# Fitting a minibinder to an acidic protein surface

The target was a DUF3828 domain-containing protein from Nonlabens dokdonensis, possibly just one domain of it. Its site consisted mostly of loops, rich in aspartate and glutamate, with some leucines and aromatic residues among them.

Target sequence: MRTLSLLLFLTVIFCEESSSQEAKVDNEPRETSTAAIKTALSFINKYVDYCNDLNPEITLKDWIDEQSQVTEQFKKELKRTIAKADQQEPQLGIGADPIFDAQDYPENGFEVDTSHKESDLIRVQGKEWKDFKLNIKMTLKNGQWFVNGIGMINMSENERFER

The 90-residue minibinder had an N-terminal loop followed by two helices.

Starting sequence: QFPFFPGFGNWSPEEILEYLYQPIQRTQRRIYKFLKKMKKVKKKRKGKKKTKKEKEQDKEAKKRLRRLLLYLLEYIAMFFFVAFEFAAQQ

Co-folded model of the target and the binder:
Amino acid sequence: MRTLSLLLFLTVIFCEESSSQEAKVDNEPRETSTAAIKTALSFINKYVDYCNDLNPEITLKDWIDEQSQVTEQFKKELKRTIAKADQQEPQLGIGADPIFDAQDYPENGFEVDTSHKESDLIRVQGKEWKDFKLNIKMTLKNGQWFVNGIGMINMSENERFER
Amino acid sequence: QFPFFPGFGNWSPEEILEYLYQPIQRTQRRIYKFLKKMKKVKKKRKGKKKTKKEKEQDKEAKKRLRRLLLYLLEYIAMFFFVAFEFAAQQ
């Protein structure tokens, strides 16, 4: 009886000290949310860097195969979307970028949109273009976060932004 | 597309047109940079036979250039459409 109460007391003390180091908002699931945000930002900003090389040596199809931060489902759907557009429009290909879901994009990269707290999606915005918003669907697999949806890829219509 | 989502409630015609001009400027700069890089690659490859990978890259590059030119035309058309609408209100 007495040892159980002591264990509870020590647990409370340790939680308070840990919270005071990092937390502005108590009870937020920081570890899971932080790791997912880091992965989403890492991927999207890598993609910005790829797009900024206007004549890259590697095609988008080959580039996405080299990315470890996205699911195999995402890779397959991206390639299928590009191939379908190339079949329909051989001279132009896809009419807008399938990841940005737009004809334009923030060349200086993305940051997290802290004003948005939807648990299912991570929202990002252009660092110097705050009105350019994008939702990123994440999935947890074997303790690691992956991008599974963004832009036109694996996103329902209500998860996409109107351009 | 992007220039048409912000509300224009308090914006002057000049402010709206300046906002619509931004995608024109970005697209023109991208086309200029793209052509500059193509010239560099062409110079580097002078007199050499293209590999299969280089042919595929060239096909993708041509498609990208065609898209950029189409985007530029779309943006210019929208800019002048809005400009004519404002002039007609005078």

All structures and binding outcomes here were predictions from modelled interfaces, not measurements. Each mutant was compared with the parent, the best design up to that point, and its substitutions were kept only if it did better. Residues belong to the binder unless marked as the target's.

## 1. Positions 2, 60 and 71

F2->L + E60->M + Y71->I gave a predicted worse binder. On helix 2, Y71 had hydrogen-bonded to the backbone of target G95. Isoleucine, lacking a hydroxyl, only packed against target Q103 and D104. M60 removed a negative charge near target D86, and L2 made little contact. The binder also shifted, breaking R30's salt bridge to target D104, so lost polar contacts may explain the decline.

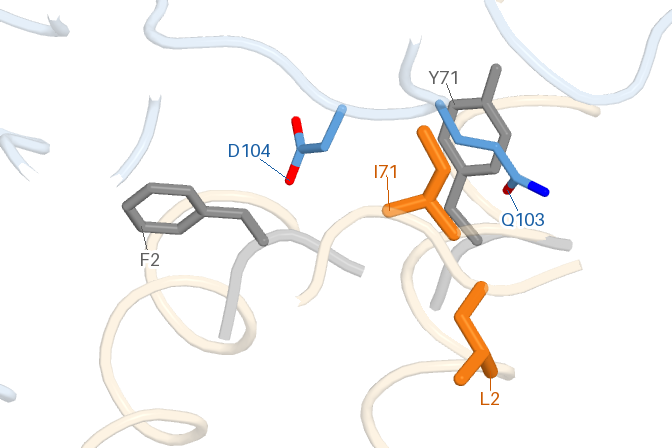
Y71->I and F2->L near target Q103 and D104, with the old binder overlaid on the new pose, old side chains gray, new ones orange and target residues blue. Here and below, any dashes link polar atoms that lie close in one sampled model; a bond that most other predictions lack is treated as absent in the text.

## 2. Positions 1, 30 and 53

Q1->K + R30->Q + K53->N was predicted to be highly detrimental to binding. The mutant could not be placed reliably on the target. In the parent, R30 on helix 1 had formed salt bridges with target D104 and E107 and a hydrogen bond to the backbone of target Y105. Neutral glutamine cannot form salt bridges, making it the likeliest culprit.

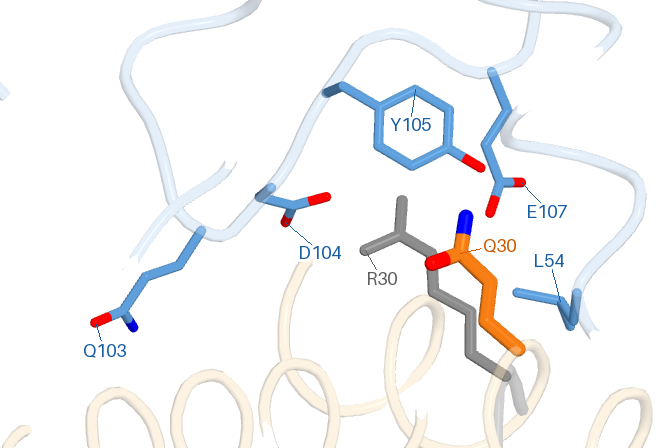
R30->Q overlaid on the parent's pose, beside target L54, Q103, D104, Y105 and E107.

## 3. Positions 2, 29 and 56

When F2->Y + R29->K + E56->Y entered the parent, predicted binding declined sharply. R29 on helix 1 had paired with target E107, whereas the shorter lysine held no lasting contact despite its charge. Y56 settled against target T59, and Y2 found no regular partner. The lost salt bridge may have mattered, though it hardly explained so large a drop.

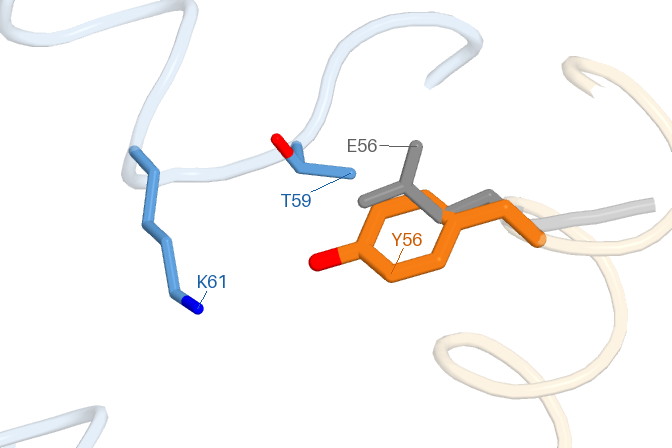
E56->Y near target T59 and K61, with the old binder overlaid on the new pose.

## 4. Positions 3, 34 and 75

Computationally, the mutant carrying P3->K + F34->L + Y75->F bound better than the parent. On helix 2, F75 traded a hydrogen bond to target Q103 for packing against it. The smaller L34 kept contact with target N55 but released target L54, while K3 only grazed target R163. Y19 gained a hydrogen bond to target W129, and K37 one to the backbone of target D53, so the benefit may have been indirect. All three substitutions were carried forward.

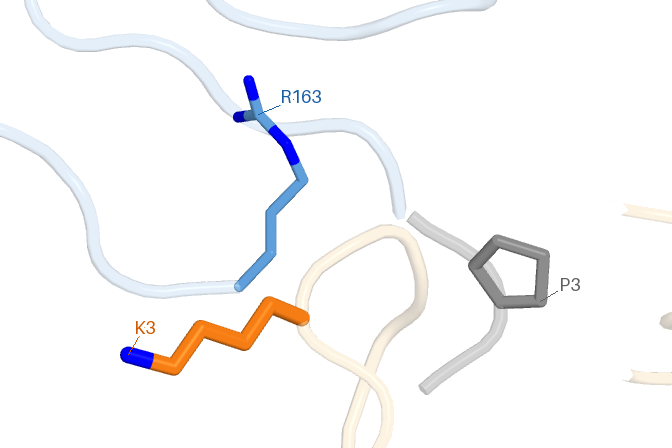
P3->K near target R163, with the old binder overlaid on the new pose.

## 5. Positions 3, 19 and 61

With K3->G + Y19->N + A61->N, the modelled interaction was essentially unaffected. G3 had little contact to lose, but N19 gave up tyrosine's packing and hydrogen bond with target W129. In a shifted pose, N61 bonded to the backbone of target P56, possibly compensating.

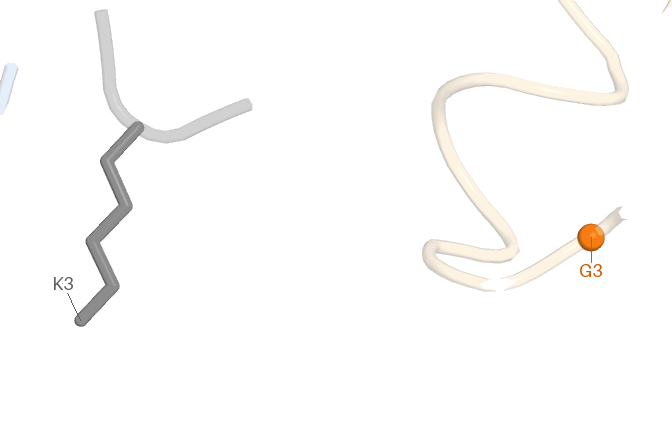
K3->G, with the old binder overlaid on the new pose and no target residue close enough to draw.

## 6. Positions 3, 26 and 61

K3->D + R26->W + A61->N yielded a binder expected to be weaker. On helix 1, tryptophan packed against target D104, Y105 and E107, but could not reproduce R26's salt bridge to target D104. R30 lost its bridge to that aspartate too as the binder moved. D3 made no lasting contact and N61 behaved as in mutant 5, which pointed toward the missing arginine.

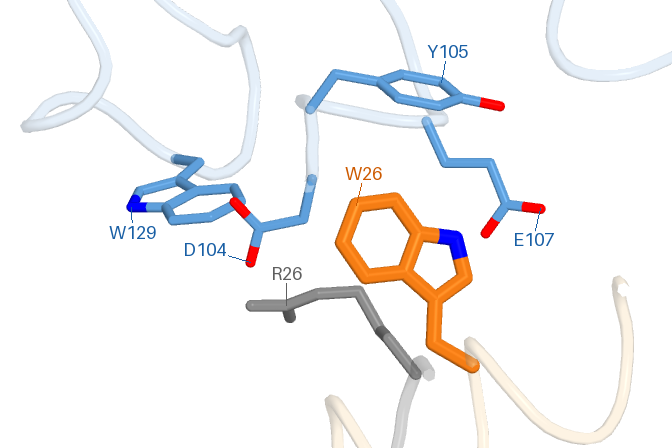
R26->W among target D104, Y105, E107 and W129.

## 7. Positions 2, 30 and 41

Applied to the parent, F2->Q + R30->K + V41->K was predicted to harm binding. K30 preserved the salt bridges to target D104 and E107 but lost the packing and backbone hydrogen bond with target Y105. Y19 also left target W129, while K41 gained a bridge to target E57. Arginine's broad, flat end group may therefore have offered more than charge.

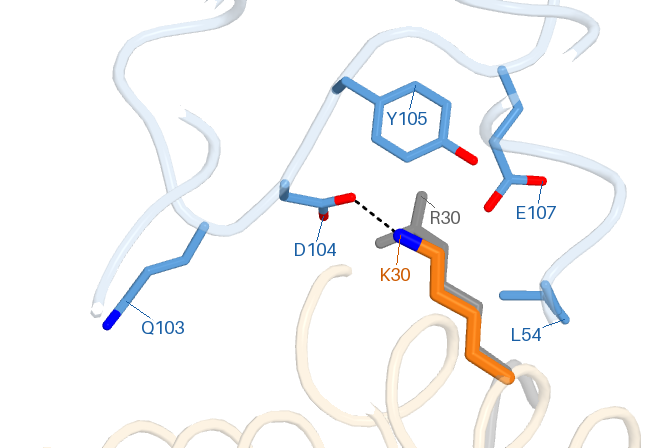
R30->K beside target L54, Q103, D104, Y105 and E107.

## 8. Positions 22, 23 and 57

When Q22->G + P23->A + Q57->A was introduced, computed binding held steady. Positions 22 and 23 made little or no contact before or after. On helix 2, Q57 had hydrogen-bonded to target N55 and P56, which alanine merely brushed. Those bonds were perhaps dispensable, or offset by new packing such as W11 against target D131.

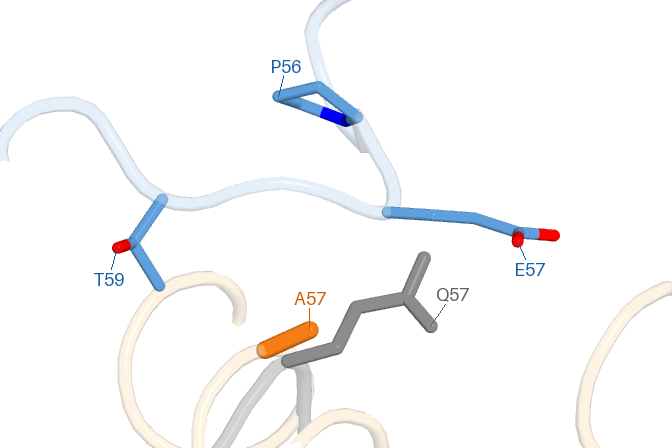
Q57->A near target P56, E57 and T59, with the old binder overlaid on the new pose.

## 9. Positions 23, 64 and 66

The P23->K + R64->M + R66->Q mutant was computed to bind comparably to the parent. On helix 2, M64 still packed against target L54 but lost the bond to its backbone, and Q66 lost arginine's hydrogen bonds to target Q91. The pose changed, and a new salt bridge from K23 to target D104 may have balanced those losses.

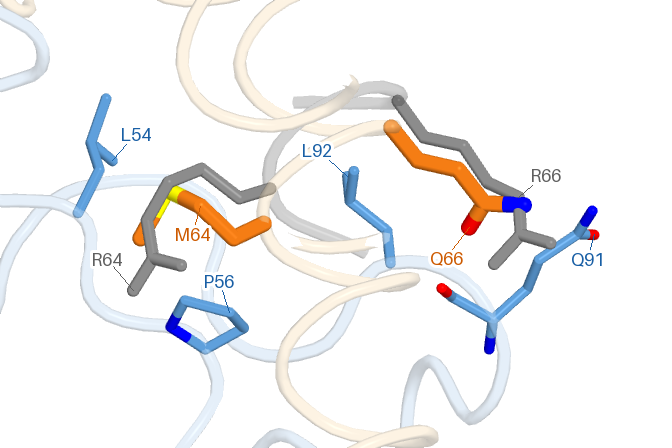
R66->Q and R64->M near target L54, P56, Q91 and L92.

## 10. Positions 4, 23 and 62

With F4->L + P23->S + K62->E, the predicted interaction benefited. P23 had only skimmed target D104, whereas serine hydrogen-bonded to it. Removing proline may also have relaxed helix 1, although alanine and lysine there had brought no net gain in their mutants. L4 scarcely reached the target and E62 held no contact, but the binder resettled with K37 and M38 against target P56. No single substitution could be credited, and all three passed into the new parent.

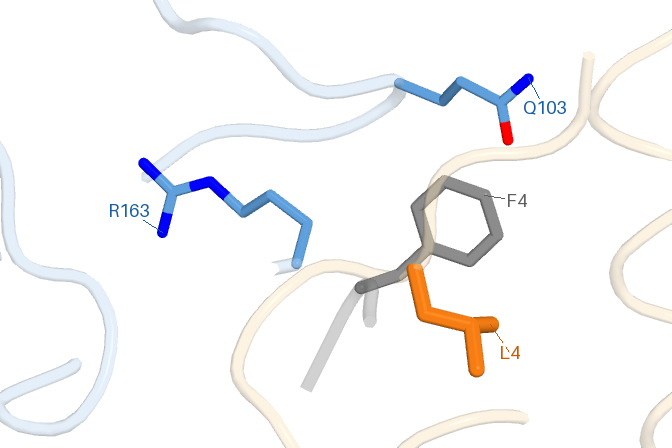
F4->L near target Q103 and R163.

## 11. Positions 8, 35 and 57

F8->K + L35->K + Q57->A was a neutral change by prediction. Positions 8 and 35 had no stable partner before or after. A57 lost a hydrogen bond to the backbone of target E57 but still rested against that residue, again suggesting that glutamine was optional.

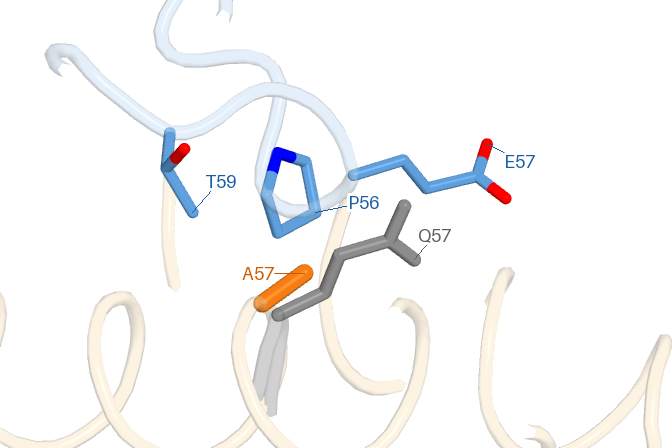
Q57->A beside target P56, E57 and T59.

## 12. Positions 2, 8 and 60

F2->P + F8->K + E60->D was predicted to be neutral for binding. In the loop, P2 surrendered packing against target Q103, while K8 gained a salt bridge and backbone hydrogen bond with target D131. The shorter D60 stayed against target T59 without bringing its charge close to target D86. Gains and losses may have cancelled.

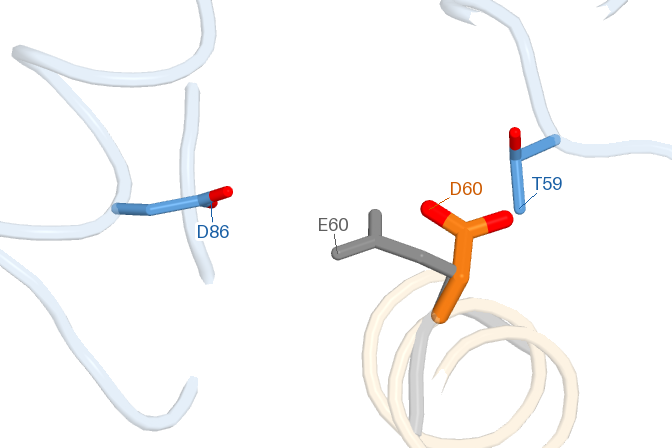
E60->D near target T59 and D86.

## 13. Positions 30, 57 and 63

When R30->M + Q57->Y + K63->H was introduced, modelled binding fell steeply. Uncharged M30 lay against target D104, without the salt bridges to target D104 and E107. H63 exchanged a bridge to target D86 for a bond to the backbone of target P90, and Y57 added packing against target I58. The binder shifted, and losing charge pairs on both helices probably outweighed the new contacts.

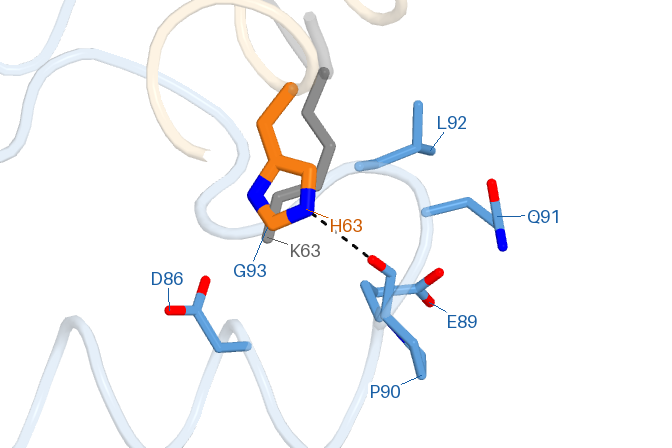
K63->H near target D86 and E89 through G93, with the old binder overlaid on the new pose.

## 14. Positions 34, 57 and 71

Computationally, L34->F + Q57->L + Y71->F bound far less favorably than the parent. F71 kept its packing against target G95 and Q103 but lacked the hydroxyl that had bonded to the target backbone. L57 likewise lost a backbone bond, to target E57, while F34 packed against target L54 and N55. In the altered pose, K33 and K37 also lost bonds to the target backbone. Hydrophobic contact seemed a poor replacement.

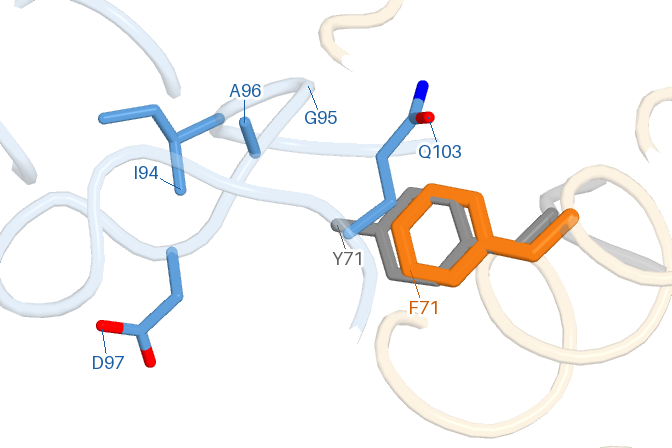
Y71->F beside target I94, G95, A96, D97 and Q103.

## 15. Positions 5, 53 and 71

With F5->W + K53->H + Y71->N, the predicted interaction suffered. The larger W5 reached beyond target F132 to target W129, D131 and R163 as the binder shifted. However, H53 lost a salt bridge to target D62, and the short N71 bonded to target Q103 instead of the target G95 backbone. Either loss could have contributed.

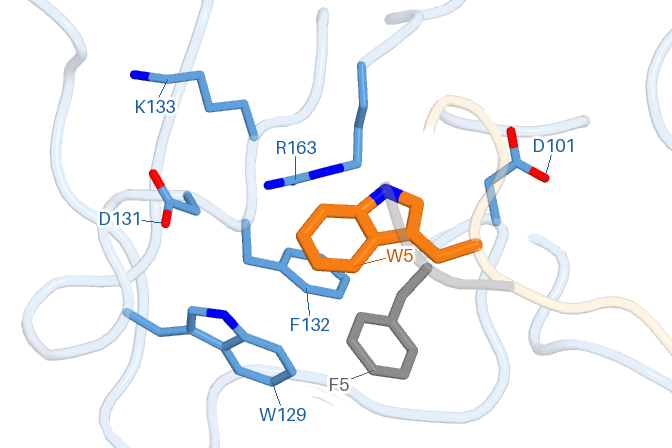
F5->W among target D101, W129, D131, F132, K133 and R163, with the old binder overlaid on the new pose.

## 16. Positions 5, 26 and 70

F5->L + R26->A + L70->E gave a much worse predicted binder, with no trustworthy placement on the target. In the parent, F5 had touched target F132, R26 had bridged to target D104, and L70 had rested on target L92. Deleting the arginine's charge and putting a carboxylate beside a target leucine were both plausible causes.

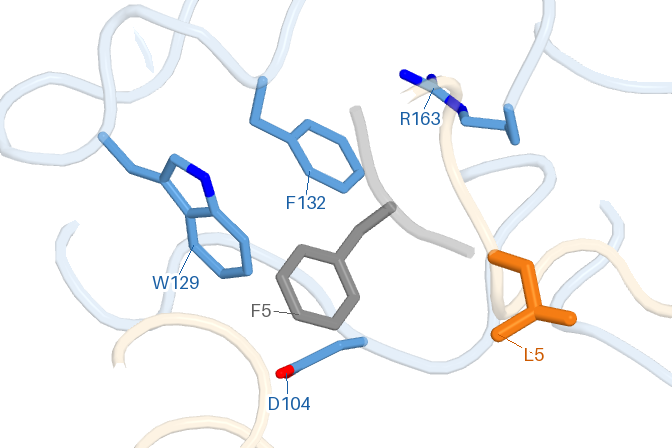
F5->L overlaid on the parent's pose, near target D104, W129, F132 and R163.

## The final design

Mutant 10 was the best overall and was predicted to bind better than the start. It carried P3->K + F4->L + P23->S + F34->L + K62->E + Y75->F.

Final sequence: QFKLFPGFGNWSPEEILEYLYQSIQRTQRRIYKLLKKMKKVKKKRKGKKKTKKEKEQDKEAEKRLRRLLLYLLEFIAMFFFVAFEFAAQQ

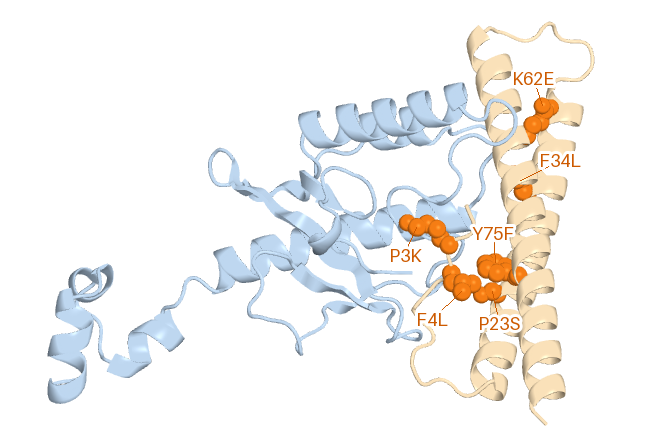
The final complex, with the target pale blue, the binder pale orange and side chains that differ from the start as orange spheres.

## What this target wants

Because substitutions came in threes, lessons about single positions were inferences. Most consistently, the predictions favored arginines on helix 1 facing target D104 and E107. Every mutant that replaced R26, R29 or R30 did worse, even with lysine at 29 or 30. Nearby, the best design offered target D104 a small hydrogen-bond donor, S23.

On helix 2, the predictions favored Y71, whose ring packed against the target while its hydroxyl could reach the target G95 backbone. Weaker evidence supported lysines at 53 and 63, opposite target D62 and D86, and hydrophobic L70 against target L92. L34 and F75 arrived together in an improved mutant, while Y19, R64 and R66 could be replaced alongside other changes. Position 57 tolerated alanine, but tyrosine and leucine there appeared only in much poorer mutants.

The changes to avoid, by these predictions, were removing positive charges that faced the target's acids, losing the tyrosine at 71, and relying on extra packing to make up for either.